The target is DNA polymerase III subunit chi from Hyphomicrobiales.

Target sequence: MVEISFFHLKTRSVEEALPKLLELSLSRGWRVVVQTATESRLRALDDHLWRYRPESFLPHGTRGDAAPQTQPVYLTVTDENPNGADVRIFVEGVEMAPLLAGDAAPRLRAALLFNGDDEEELQNARAQWKTLRDAGQTLVYQQQDESGRWVEKAREPKATS

Starting minibinder sequence: DELADLILNIVKEQAREVIEASKQFLKDHEDDEGEGQAGSDLYRRLTKMDLAIRKLEALIDSEKLSPAIGIALIQMIVAYMEATEEKFLN

Computed backbone of the complex, before any changes:
């Protein structure tokens, strides 16, 4: 069963939070797909990943790049899964349930990153939580604290130990 | 350890060869801008290839290259060259 995390962004933007999550995933040997809602957003995140740390590199690719199956991080606006992701990260309101039911389901983890100060994104995240909880999925809700660290605020099903 | 150093040196040697070949490739294609979606895809690919070359050089020069990152950048650069050649040959 895939663990589904909801990352409630407060003090950090997607641009600040996403690279850290990707670096952590890569340090564990995991492959990641990042799905955005729009091509414009995909291009902005792609550009950001090339530039956010001048003396380092986070390996990644997008549609039109060669050899997508070899990319440890792949950005897309569709339901494709060319690198066989262990983790699929959804940003800004992309619906997770259809992807989790199909061939694009990640092996280990799904994550939604959403801006908690954006009312539309917050409502979308609440609706997705209800849908996935009612489907019996394993869910973890995490919220940024004042320092940008992730703090677990809720979990389904409730811990028994 | 000694094996890790050997692997890193092999990766650095391959990186320098790929950098040299790919810089010539970029020079050979600097006036190839195509039209429409095909031209846009070519430009994007060549731009990312140049970025990958610059990253690989910077990591080598700063002594911060790891074998895993080096292999990833080398593979990306080679794949970009191969995809570009296939597109123009067909």
């Amino acid at each position: 069963m895939v663990e589904i995390s909801f990352f409630h962004l407060k003090t950090r933007s997607v641009e600040e939070a996403l690279p850290k999550l990707l670096e952590l995933s890569l340090s564990r040997g995991w492959r990641v797909v990042v799905q955005t809602a729009t091509e414009s957003r995909l291009r902005a995140l792609d550009d950001h990943l090339w530039r956010y740390r001048p003396e380092s590199f986070l390996p990644h690719g997008t549609r039109g790049d060669a050899a997508p199956q070899t990319q440890p991080v792949y950005l897309t606006v569709t339901d494709e899964n060319p690198n066989g992701a262990d983790v699929r990260i959804f940003v800004e309101g992309v619906e997770m349930a259809p992807l989790l039911a199909g061939d694009a389901a990640p092996r280990l983890r799904a994550a939604l990153l959403f801006n908690g100060d954006d009312e539309e994104e917050l409502q979308n995240a609440r609706a997705q939580w209800k849908t996935l909880r009612d489907a019996g999925q394993t869910l973890v809700y995490q919220q940024q604290d004042e320092s940008g660290r992730w703090v677990e605020k809720a979990r389904e099903p409730k811990a028994t130990s | 350890d000694e094996l890790a150093d050997l692997i890193l040196n092999i990766v650095k040697e391959q990186a320098r060869e790929v950098i040299e070949a790919s810089k010539q490739f970029l020079k050979d294609h600097e006036d190839d801008e195509g039209e429409g979606q095909a031209g846009s895809d070519l430009y994007r690919r060549l731009t990312k290839m140049d970025l990958a070359i610059r990253k690989l050089e910077a990591l080598i020069d700063s002594e911060k290259l790891s074998p895993a990152i080096g292999i990833a950048l080398i593979q990306m650069i080679v794949a970009y060259m191969e995809a570009t050649e296939e597109k123009f040959l067909n």

All structures and binding effects described here come from prediction, not from laboratory measurement.

## Candidate 1

Put plainly, do L51I, K55G and I69M together help or harm binding?

Result: Neither, really; predicted binding holds, but in a different pose. Binder position 51 loses target Trp50, and glycine gives up Lys55's contact with target Phe57 and its hydrogen bonds to the backbone of Arg53, Pro54 and Ser56. Position 69 moves from target Phe57 to Leu26 and Pro59. The starting design remains the current lead.

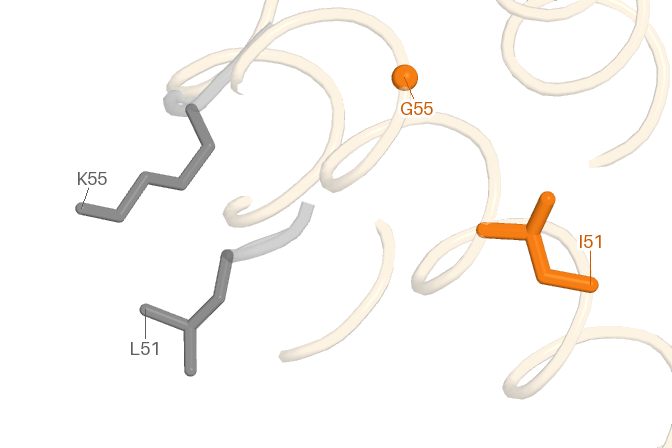
K55G and L51I, with the old binder overlaid on the new pose and no target residue near enough to draw; close-ups show old side chains gray, new ones orange and target residues blue. Dashes in these pictures mark polar contacts in a single prediction; the text goes by what most predictions agree on, which may be fewer bonds.

## Candidate 2

Do M76N and A79I, both in helix 3, favour binding or disfavour it?

Result: They are predicted to disfavour it, and no reliable pose emerges. Binder Met76 lies against target Trp50 and Phe57, while Ala79 only grazes target Ala66 and Ala67. Polar asparagine may suit the aromatic surface poorly, but either substitution could be responsible.

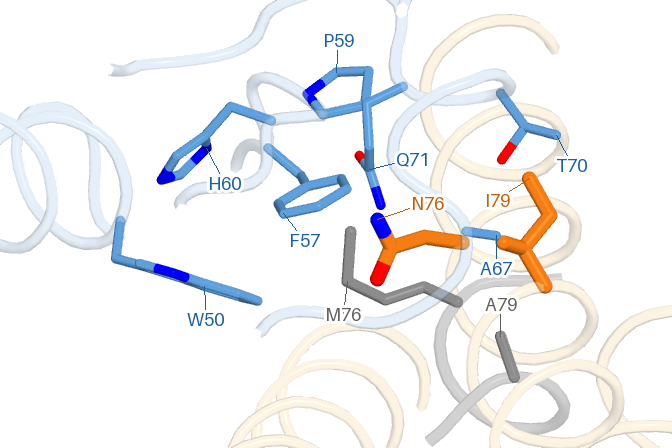
M76N and A79I with target Trp50, Phe57, Pro59 and Ala67.

## Candidate 3

Suppose I69V were present. Would this become a poorer binder?

Result: Yes, a poorer one in the prediction, with an uncertain pose. Binder Ile69, in helix 3, rests on target Phe57, and the shorter valine may not reach it as well.

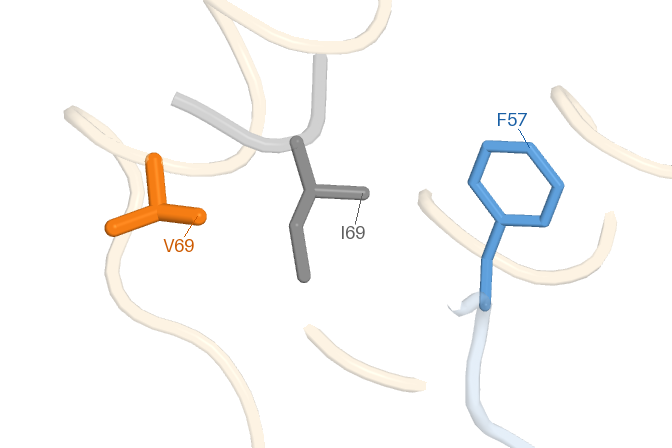
I69V overlaid on the earlier pose, with target Phe57.

## Candidate 4

Is the K55V, L59W variant an improvement or a regression from the current lead?

Result: A predicted regression, without a dependable pose. In helix 2, valine cannot make Lys55's side-chain hydrogen bonds to the target backbone, and tryptophan adds bulk where Leu59 meets target Glu55. Their effects cannot be separated.

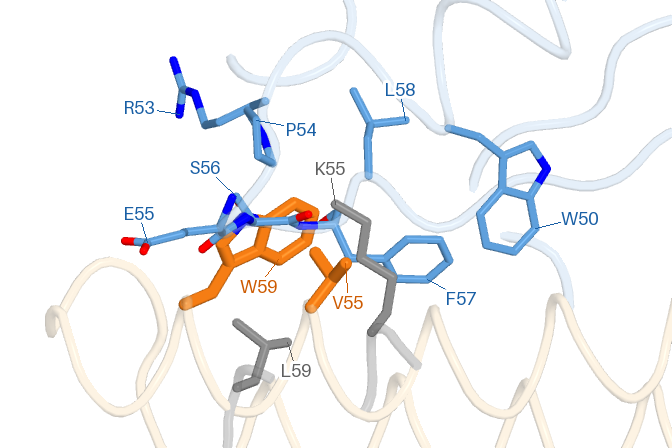
K55V and L59W overlaid on the earlier pose, with target Trp50 and Arg53 through Leu58.

## Candidate 5

What is the binding outcome of A72S with L73I?

Result: A predicted reduction, with the pose left in doubt. In helix 3, Ala72 touches target Pro59 and Leu73 touches target Phe57. Adding a hydroxyl and shifting a branch may disturb this nonpolar fit.

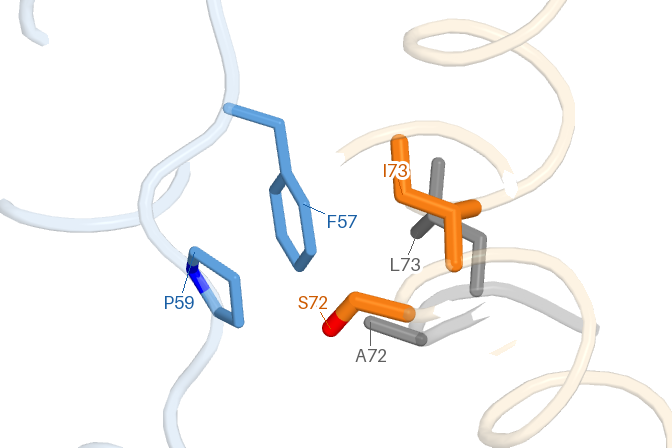
A72S and L73I with target Phe57 and Pro59.

## Candidate 6

Do L73W and M76T help or harm binding?

Result: They harm predicted binding, and the binder has no convincing placement. Both original side chains contact target Phe57, and Met76 also reaches target Trp50. A bulky ring beside a short polar residue may fit this patch badly.

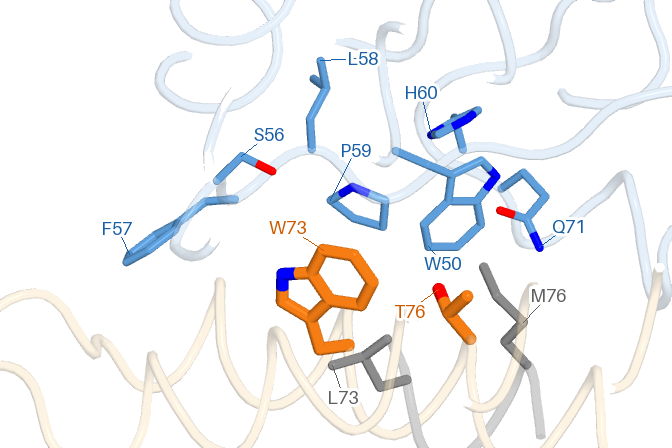
L73W and M76T with target Trp50, Phe57, Pro59 and Gln71.

## Candidate 7

Do R45K and A79V favour binding or disfavour it?

Result: Neither, it seems, although this prediction lacks a trustworthy pose. Binder Arg45 only brushes target Gly64, as Ala79 does target Ala66 and Ala67, so there may be little to lose. The current lead stays.

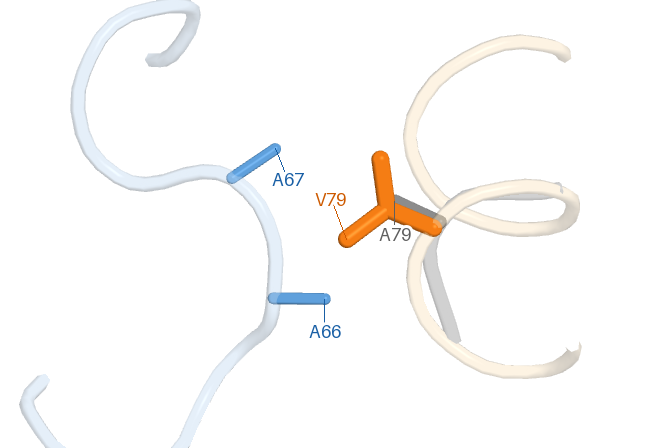
A79V overlaid on the earlier pose, with target Ala66 and Ala67.

## Candidate 8

Suppose I69W were present. Would binding suffer?

Result: Yes, it is predicted to, and the pose is unreliable. Tryptophan may be too large for Ile69's place against target Phe57. With valine also faring worse, this design seems sensitive to side-chain shape here.

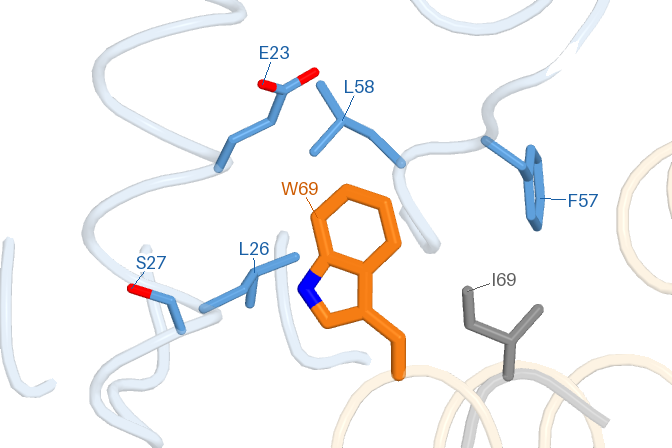
I69W with target Glu23, Leu26, Ser27, Phe57 and Leu58.

## Candidate 9

Is the L51F, A52F variant an improvement or a regression?

Result: A large predicted improvement, and it becomes the current lead. In helix 2, Leu51 touches target Trp50 and Ala52 scarcely does. Now Phe51 lies against target Trp50 and Arg51, and Phe52 against target Trp50 and Phe57. The rings probably cover this aromatic patch more fully, though neither can be credited alone.

Elsewhere, binder Arg45 gains a hydrogen bond to the target's Asp65 backbone, Ala72 reaches target Phe57 and Met76 reaches target Pro59. Binder Lys55 loses its bond to target Arg53.

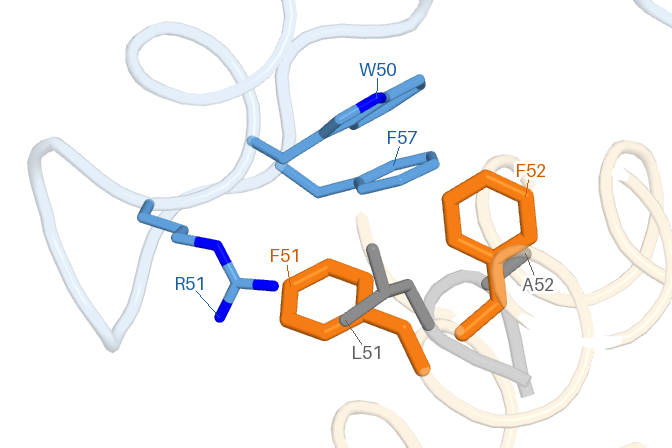
L51F and A52F with target Trp50, Arg51 and Phe57.

## Candidate 10

What is the binding outcome of V11T, L46I and I69V?

Result: A predicted improvement, and all three are carried forward. Binder positions 11 (helix 1) and 46 (helix 2) have no lasting target contact before or after. Position 69 now faces target Ser56 with either side chain, which may be why valine is tolerated here.

Binder Asp41 gains contact with target Gly64, Arg44 meets target Arg43 despite their like charges, and Arg45 loses its bond to target Asp65. These shifts do not clearly explain the gain.

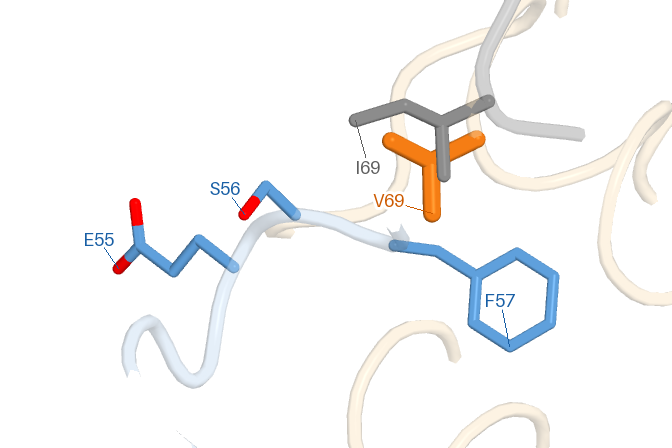
I69V with target Glu55, Ser56 and Phe57.

## Candidate 11

Does A79I alone help or harm binding?

Result: It harms predicted binding. Isoleucine sits firmly against target Ala66, which alanine only skims, and binder Tyr80 gains a hydrogen bond to target Asp65. The added contacts do not explain the decline.

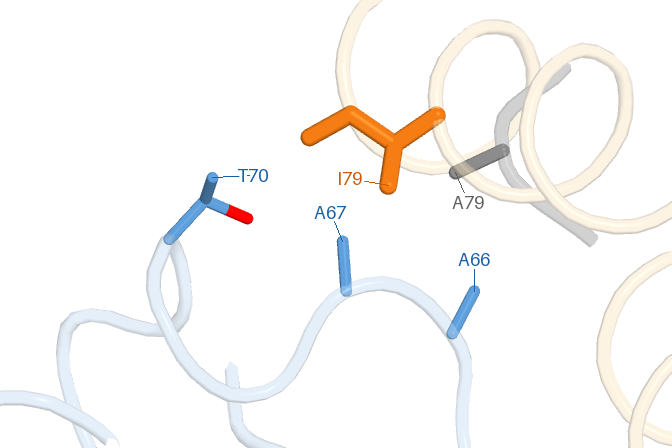
A79I with target Ala66, Ala67 and Thr70.

## Candidate 12

Do M76N and A79I favour or disfavour binding in the current lead?

Result: They strongly disfavour it in the prediction. Binder Met76 spans target Phe57, Pro59 and Gln71, whereas asparagine keeps only Phe57. Ile79 again meets target Ala66. The drop exceeds that of A79I alone, pointing to position 76.

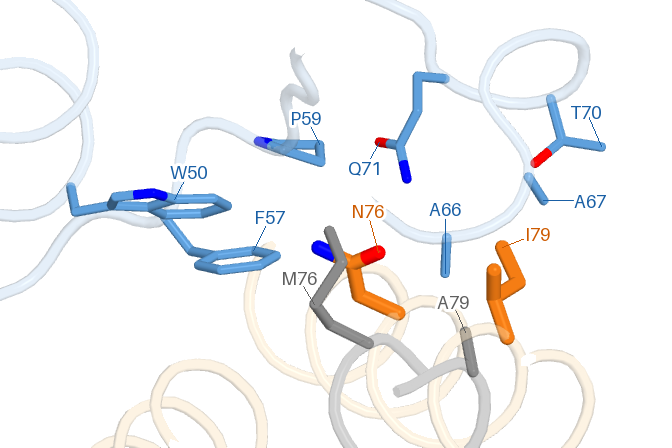
M76N and A79I with target Phe57, Pro59, Ala66 and Gln71.

## Candidate 13

Suppose only M76N were present. Would this become a poorer binder?

Result: Yes, a far poorer one as modelled, with no credible pose. This substitution is enough by itself for a large loss. Methionine's long, flexible, nonpolar chain probably fills the space by target Phe57, Pro59 and Gln71 as a short amide cannot.

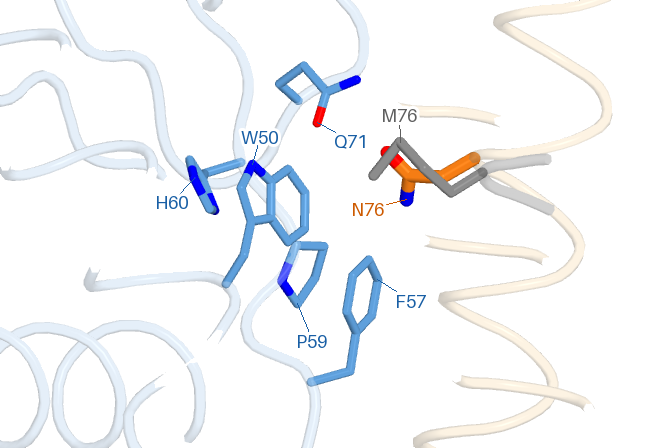
M76N with target Trp50, Phe57, Pro59 and Gln71.

## Candidate 14

Is the K64N variant an improvement or a regression?

Result: A large predicted regression. Lys64, in a binder loop, lies against target Glu55 and forms a salt bridge with it; the shorter, neutral asparagine holds no target contact. Binder Asp41, Arg45 and Val69 also lose contacts, although Tyr80 gains a hydrogen bond to target Asp65. The charge pair may steady the wider interface.

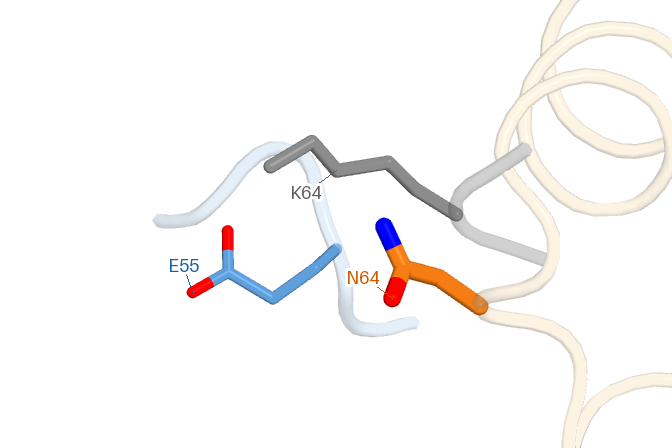
K64N with target Glu55.

## Candidate 15

What is the binding outcome of L73I alone?

Result: A predicted improvement, making this the current lead. Leucine and isoleucine both rest on target Phe57, so the contacts offer no explanation, though the branching may fit better. Candidate 5 fared worse with this substitution, but it also carried A72S and was built on the starting design.

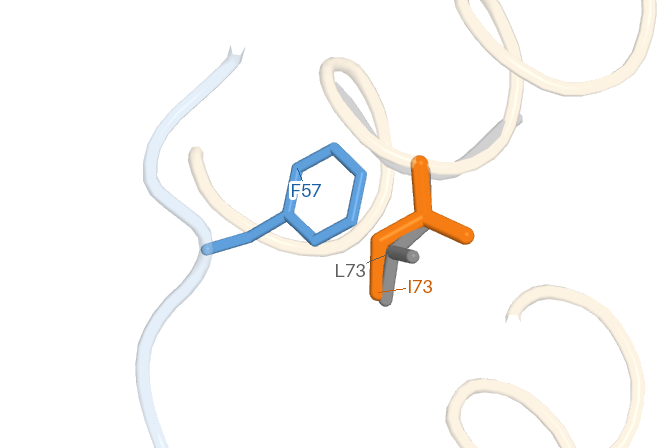
L73I with target Phe57.

## Candidate 16

Do R45E and Y80F help or harm binding?

Result: They greatly harm predicted binding, leaving no dependable pose. Binder Arg45 hydrogen-bonds to the target's Gly64 backbone and touches target Asp65, which glutamate could repel. Binder Tyr80 lies against target Asp65 and Ala66, and phenylalanine removes its hydroxyl. Neither substitution is tested alone.

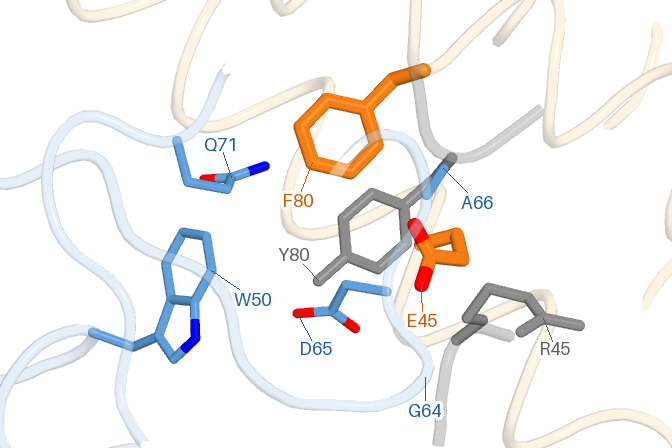
R45E and Y80F with target Gly64, Asp65 and Ala66.

## What the predictions favor

The best design overall is candidate 15, carrying V11T, L46I, L51F, A52F, I69V and L73I. It is predicted to bind far better than the start, with a confidently modelled interface.

Final sequence: DELADLILNITKEQAREVIEASKQFLKDHEDDEGEGQAGSDLYRRITKMDFFIRKLEALIDSEKLSPAVGIAIIQMIVAYMEATEEKFLN

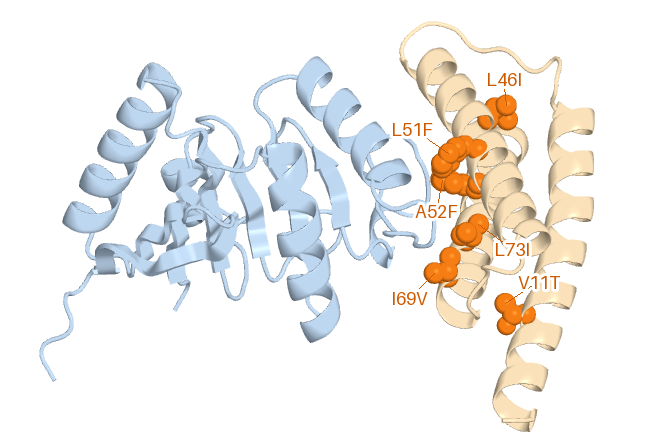
The final complex, with the target pale blue, the binder pale orange and side chains that differ from the start as orange spheres.

The predictions favor a nonpolar core over target Trp50, Phe57 and Pro59. That means aromatic rings at binder positions 51 and 52, a long hydrophobic chain at 76 and isoleucine at 73. The best design also keeps a small residue at 72 and a modest aliphatic one at 69.

Around this core, the modelled interface relies on complementary charges and hydrogen bonds. Binder Lys64 pairs with target Glu55, the best-supported charge pair because it is tested alone. Binder Lys48 pairs with target Asp46 and Asp65, and binder Asp41 with target Arg63. Binder Lys55 and Arg45 bond to the target's loop backbone, while Tyr80 covers target Asp65 and Ala66.

The predictions argue against a short polar residue at binder position 76, losing the lysine at 64, isoleucine at 79, tryptophan at 69 in the starting design, and R45E combined with Y80F. Context matters too: I69V and L73I both appear in poorer candidates before the aromatic pair arrives, and in better ones afterwards.